# Nanobody mutants at the surface of arsenate reductase

The target is arsenate reductase from Bacteroidota.

Target sequence: MTITVWHLSTCSTCSRILKELGLSDSNATLKDIKTDPVTKEELESMKANVGSYKALINGRSMQFRTMDKKARDLGEDEAKELLLSHYAFLKRPVIKIDDTYFVGNSKKIVAAAKSKLNHD

Starting nanobody, numbered sequentially along its chain: EVQLVESGGGLVQPGGSLTLSCAASGSDSNIYTMAWYRQAPGKKRELVAGINRGGRIRYMDSVKGRFTISRDNAKNSVYLQMNSLRAEDTAVYYCTAITFDEERDIITFYWGQGTLVTVSS

Folding the sequences together gives this model.
Amino acid sequence: MTITVWHLSTCSTCSRILKELGLSDSNATLKDIKTDPVTKEELESMKANVGSYKALINGRSMQFRTMDKKARDLGEDEAKELLLSHYAFLKRPVIKIDDTYFVGNSKKIVAAAKSKLNHD
Amino acid sequence: EVQLVESGGGLVQPGGSLTLSCAASGSDSNIYTMAWYRQAPGKKRELVAGINRGGRIRYMDSVKGRFTISRDNAKNSVYLQMNSLRAEDTAVYYCTAITFDEERDIITFYWGQGTLVTVSS
């Protein structure tokens, strides 16, 4: 079982999820997206699994000033370039277990990742 | 709060050149990324080019080799040199600034009013 986690070490939600899943002190590869930014190749692998770059965008933290919410209707090329431009745009954590990706911090996603970790 | 002042739009013939300029000012000086978006009539807005504080640059595929983005960090200004312009480059171009409040995990987008670029014979 090969486990890679893209996370943000200053994010308390990421830390809590990693502890809940037993990944904080494991053989999992942990990549802090601030100091080890997601590469184009890594992003393409995430997109291939999730189905779109827009699905990887951390939209919950975004605020818009001076222009109404129309800027939130991102195209795929826009989303890709934003994700490569700054670590803050990526949903986190991103947990890869073998060839399966679990993206974000929802209870449903965390439970799915936990089930995968226990299902060997 | 960030205020963005754009200039440089206009009418140009195909194959021509324009330089867009944008200066950022205001009380929120934590600008990480500056970028240019454009929106043509009947189309969705698209990210044309972006440049972060450290100088990392991104271009959309259709403008690579024709457009050059640059940044003057001392003036909080961004420039877009547009060469070999084509009819499909006709759009309203928006300057944007992106700030990141790391403690609150908040990304804020600031937008200019837009400047029209028309490429026509």

Every structure and every binding outcome described here is computed rather than measured.

## CDR3 and CDR1 around target F89

The starting nanobody is the first reference. Its I107 lies against target M62, A88 and F89 and pairs backbone to backbone with S61 and Q63. Does I107T leave affinity intact?

Prediction: No, affinity drops. The mutant cannot be placed reliably on the target, so its contacts are unknown. Threonine may be too small and polar for this hydrophobic patch.

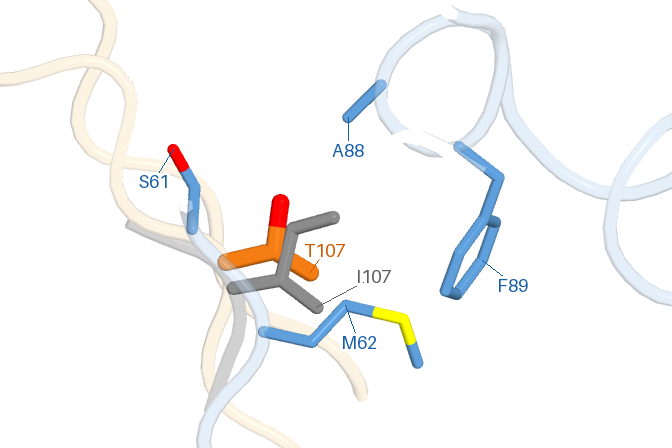
I107T, with the old side chain gray, the new one orange, and target S61, M62, A88 and F89 blue. Only one of the repeated predictions is pictured each time, with dashes for its possible hydrogen bonds; the discussion ignores those that don't recur across predictions.

Binder T33, in CDR1, makes no consistent contact with the target. Is T33I a gain or a loss for binding?

Prediction: Seemingly a gain, and the mutant becomes the reference. I33 only grazes target S85 and F89, while binder R58 loses a hydrogen bond to the backbone of target L84. A nonpolar group may suit F89, though such light contact explains little.

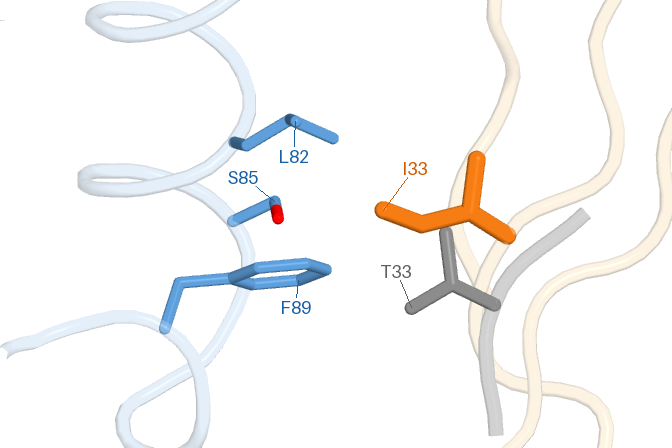
T33I beside target L82, S85 and F89.

Binder Y32 rests against target H86 and hydrogen-bonds to the backbone of S85. Is Y32I positive, negative or null for affinity?

Prediction: Strongly positive, most likely, and the reference now carries Y32I+T33I. I32 retains the H86 contact. Binder I33 settles against target F89, binder L47 meets target L82, and binder N52 now bonds to the S85 backbone. The compact side chain plausibly lets the surrounding surface fit more closely.

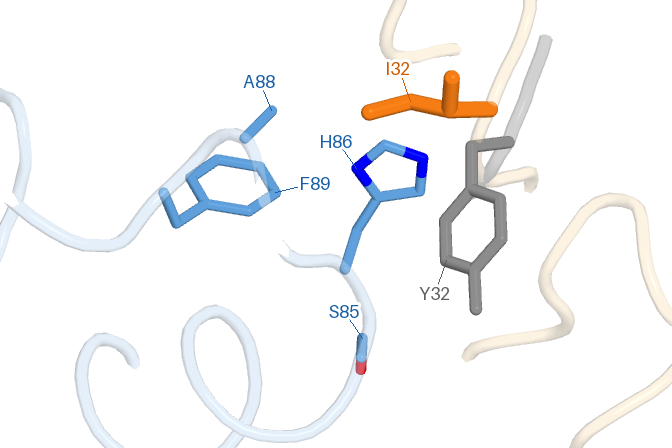
Y32I beside target S85, H86, A88 and F89.

## The loops along target E78 to R92

Binder D28 has no regular partner, while F100 lies against target Y87 and A88. Should we expect D28T+F100Y to leave binding intact, or change it?

Prediction: Leave it about intact, so the reference stays. Y100 keeps those contacts, touches target H86 and hydrogen-bonds to R92, while T28 remains unengaged. Binder D105 loses its bond to target N58, which might offset the additions.

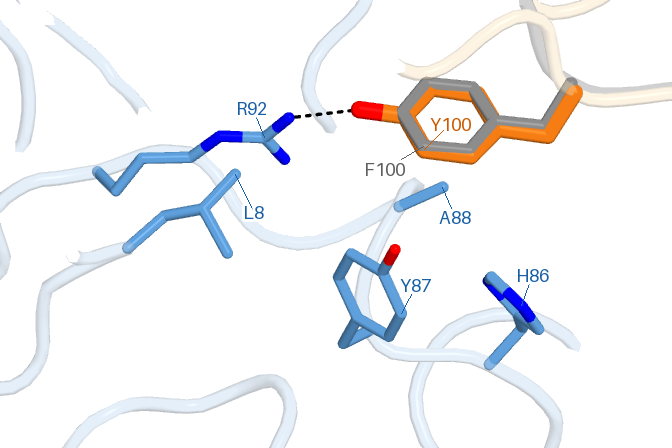
F100Y among target L8, H86, Y87, A88 and R92.

Binder I32 touches target H86. Binder F109 nestles among target M62, F64, L82 and F89, its backbone paired with Q63 and R65. Does I32M+F109R preserve affinity?

Prediction: No, affinity drops sharply. The nanobody shifts on the target, R109 trades the phenylalanine's contacts for a salt bridge to target E78, and M32 touches target H86, A88 and F89. A charge is probably unwelcome in the hydrophobic site, although the methionine may share responsibility.

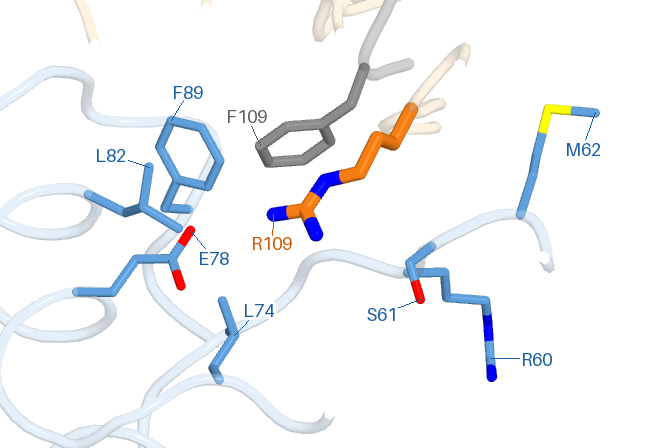
F109R with target M62, L74, E78, L82 and F89.

Binder R58 forms a salt bridge with target E81 and leans on L84, and binder I32 meets target H86. Is I32F+R58N a gain or a loss?

Prediction: Seemingly a loss. F32 touches target H86 and F89, but the new asparagine scarcely reaches E81. Either the missing salt bridge or the return of a ring at position 32 could be the cause.

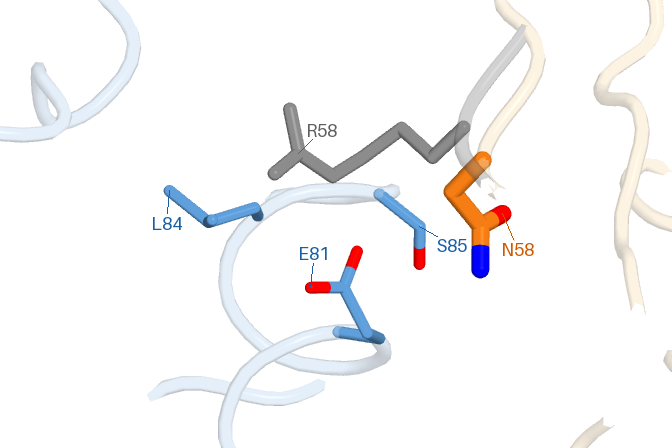
R58N opposite target E81, L84 and S85.

## CDR3 across the target's loops and helices

Binder E102 hydrogen-bonds to target T10 and Y87 and forms a salt bridge with K34. Binder I107 contacts target M62, A88 and F89. How does E102L+I107V rate for affinity: positive, negative or null?

Prediction: Negative, most likely. L102 merely brushes the glutamate's partners and target L8. V107 holds the backbone pairing and F89 but loses M62 and A88. Both the lost polar bonds and the thinner packing may contribute.

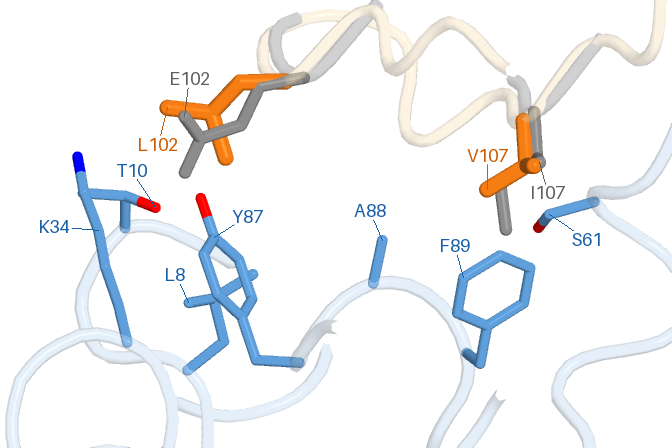
E102L+I107V near target T10, K34, Y87, A88 and F89.

Binder F100 sits against target Y87 and A88. Should F100Y on its own change binding?

Prediction: No, binding stays about the same, and the reference keeps phenylalanine. Y100 holds the same contacts and adds a hydrogen bond to target R92, while binder K44 gains a salt bridge to target D73. Polar bonds often repay little more than the cost of displacing water, which may be the case here.

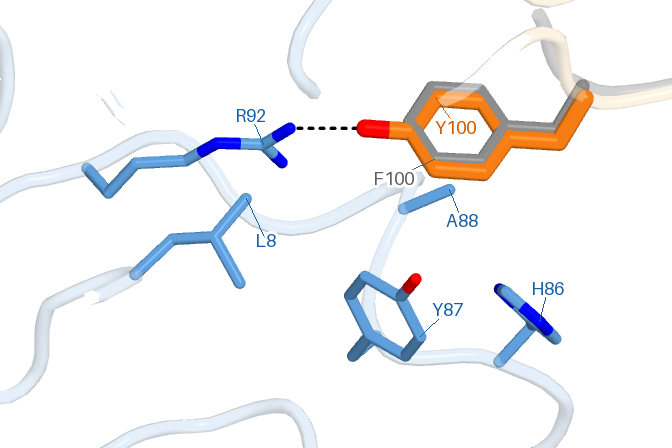
F100Y beside target Y87, A88 and R92.

Does F100V, which removes the ring lying against target Y87 and A88, leave affinity intact?

Prediction: No, affinity falls steeply. V100 reaches only A88, and binder E102 loses its hydrogen bond to target T10. Since tyrosine is tolerated, the position seems to need a side chain large enough to reach Y87, perhaps specifically an aromatic one.

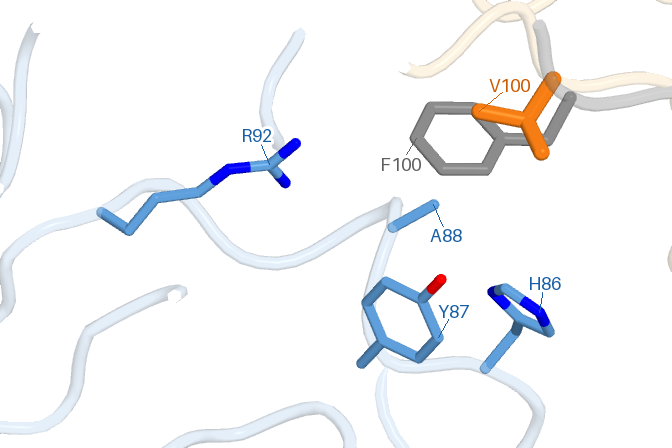
F100V beside target H86, Y87, A88 and R92.

Binder F109 fills the space among target M62, F64, L82 and F89. Would you call F109V a gain or a loss for binding?

Prediction: Seemingly a loss. The backbone pairing with target Q63 and R65 survives, but the side chain touches only F64. Binder R45 also loses its hold on target A71 and E78. Being hydrophobic is apparently insufficient without the bulk to span the site.

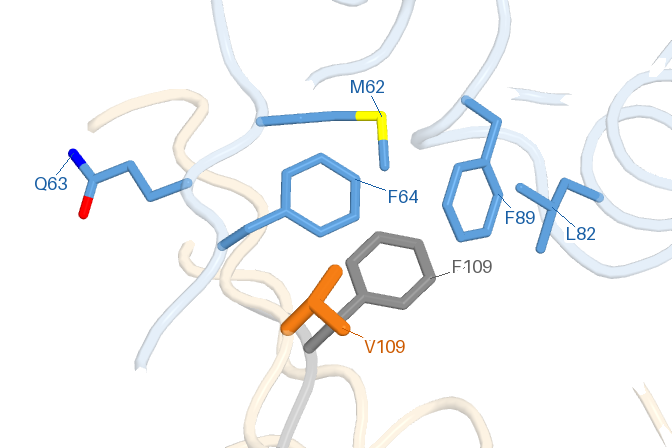
F109V among target M62, Q63, F64, L82 and F89.

Binder D105 hydrogen-bonds to target N58 and S61 and forms a salt bridge with R92, while binder T108 rests on target R65. Is D105T+T108Y positive, negative or null for affinity?

Prediction: Very negative, most likely. T105 keeps only a bond from its backbone to S61, and Y108 lies along target Q63 and R65. Dismantling the carboxylate's network is a plausible cause, but neither replacement is tested alone.

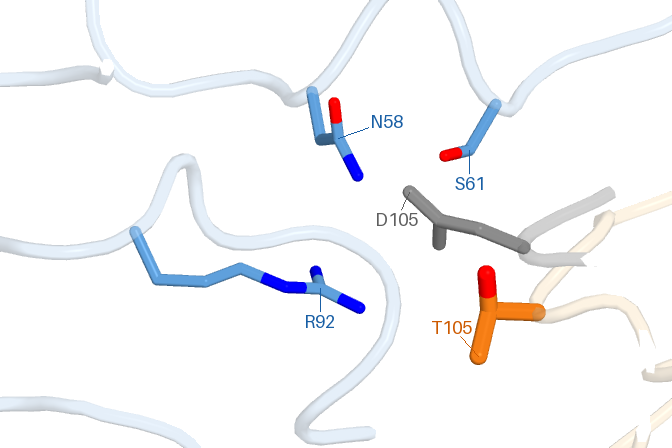
D105T facing target N58, S61 and R92.

## CDR1 and CDR3 beside target H86 and F89

Binder I32 lies against target H86. Should we expect I32H to leave binding intact, or change it?

Prediction: Change it, for the worse. H32 still touches H86, but binder I33 parts from target F89 and binder N52 loses its bond to target S85. Both contacts arrived with Y32I, suggesting that isoleucine accommodates its neighbours better than these rings do.

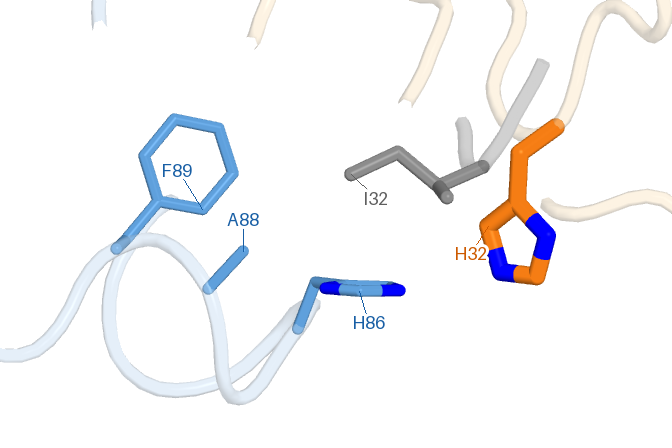
I32H beside target H86, A88 and F89.

Binder I107 fits against target M62, A88 and F89. Does affinity survive I107W?

Prediction: No, it drops greatly. W107 keeps the backbone pairing, touches target S61, M62 and F89, and bonds to the backbone of target N58. However, binder D105 loses its side-chain bond to S61 and binder F109 loses M62. The large ring probably makes its contacts by crowding its neighbours.

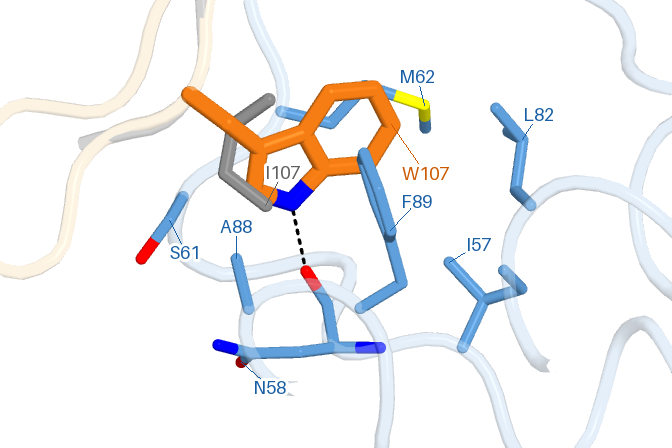
I107W among target N58, S61, M62, A88 and F89.

## CDR2 opposite target E81

Binder I57 has no lasting contact, while R58 pairs with the charge of target E81 and touches L84. Is I57K+R58S a gain or a loss, in your view?

Prediction: Seemingly a gain, and both replacements join the reference. K57 finds no steady partner, and S58 rests against E81 without the salt bridge. In the framework, K44 meets target D73, R45 moves from target A71 to K69, Y37 loses packing against target E78, and D61 approaches the like-charged target D77. A small serine may let this face resettle, but these mixed changes do not clearly explain the gain or show which replacement supplies it.

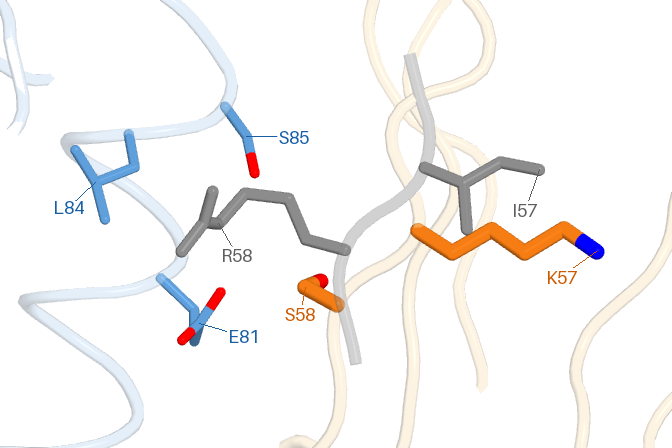
I57K+R58S opposite target E81, L84 and S85.

## The CDR3 strand along target S61 to R65

In this reference, binder I107 still contacts target M62, A88 and F89. Does I107N rate as positive, negative or null for affinity?

Prediction: Strongly negative, most likely. N107 preserves the backbone pairing with target S61 and Q63, but of the hydrophobic partners only F89 remains. A polar amide seems poorly suited to this patch, in keeping with I107T.

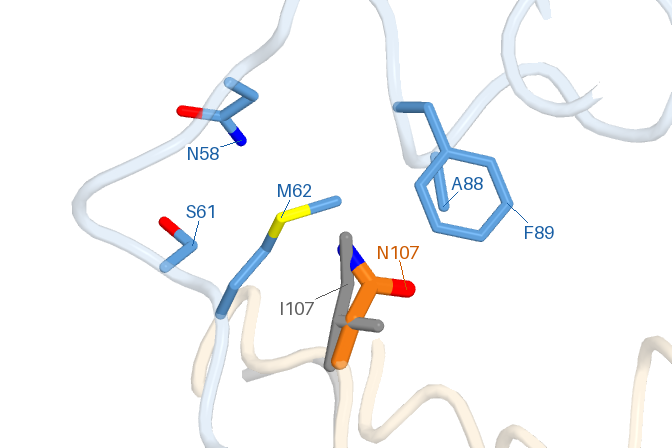
I107N among target N58, S61, M62, A88 and F89.

Binder I106 lightly brushes target S61 and Q63, and binder T108 rests on target R65. Should I106V+T108S leave binding intact, or change it?

Prediction: Change it, for the worse. V106 settles against Q63, while S108 makes only glancing contact with Q63 and R65. Binder W111 also loses a hydrogen bond to the backbone of target F64. Threonine's branched side chain may help both the R65 contact and the extended strand, though the replacements cannot be judged separately.

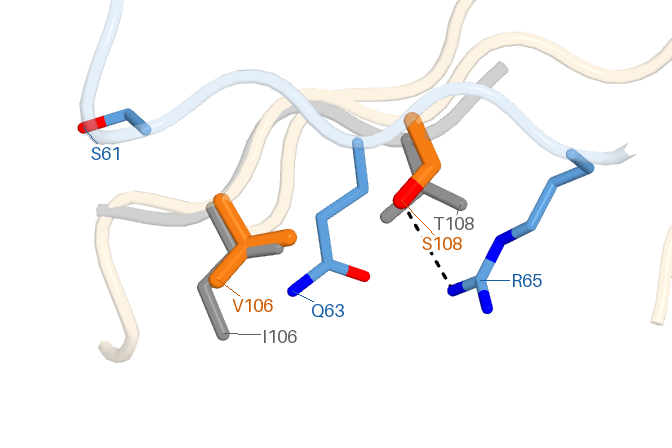
I106V+T108S alongside target S61, Q63 and R65.

## The whole interface

The best design carries Y32I+T33I+I57K+R58S and is predicted to bind far better than the starting nanobody, with a confidently modelled interface.

Its sequence: EVQLVESGGGLVQPGGSLTLSCAASGSDSNIIIMAWYRQAPGKKRELVAGINRGGRKSYMDSVKGRFTISRDNAKNSVYLQMNSLRAEDTAVYYCTAITFDEERDIITFYWGQGTLVTVSS

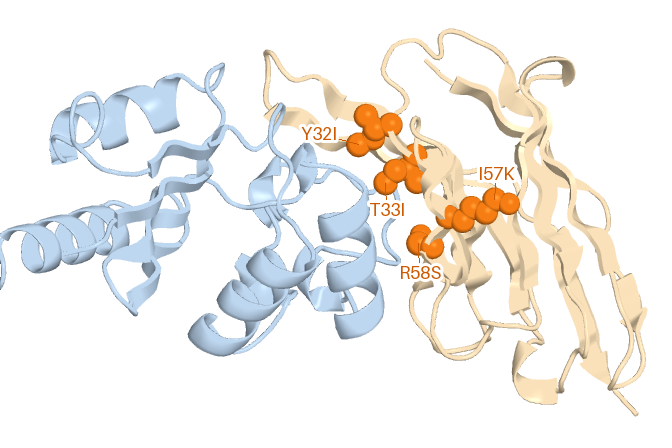
The final complex, with the target pale blue, the binder pale orange and the side chains that differ from the start as orange spheres.

The predictions favor a CDR3 that pairs its backbone with target S61 and Q63 while covering the hydrophobic surface around M62, F64 and F89. Binder position 107 does best with isoleucine, and polar or much larger residues fare worse. Position 109 favors phenylalanine over valine, and position 100 accepts phenylalanine or tyrosine against target Y87 and A88.

Around this core, the predictions favor keeping binder E102 opposite target K34, binder D105 opposite target R92, and binder T108 against target R65, although that evidence comes from paired replacements. In CDR1, isoleucines at 32 and 33 suit target S85, H86 and F89. In CDR2, binder K57 with S58 is preferred even without the arginine's salt bridge.

The changes to avoid are shrinking the core side chains, placing polar or charged groups at 107 or 109, and putting a ring at 32. An added hydrogen bond does not by itself improve predicted binding, so each replacement is best judged together with what its neighbours gain or lose.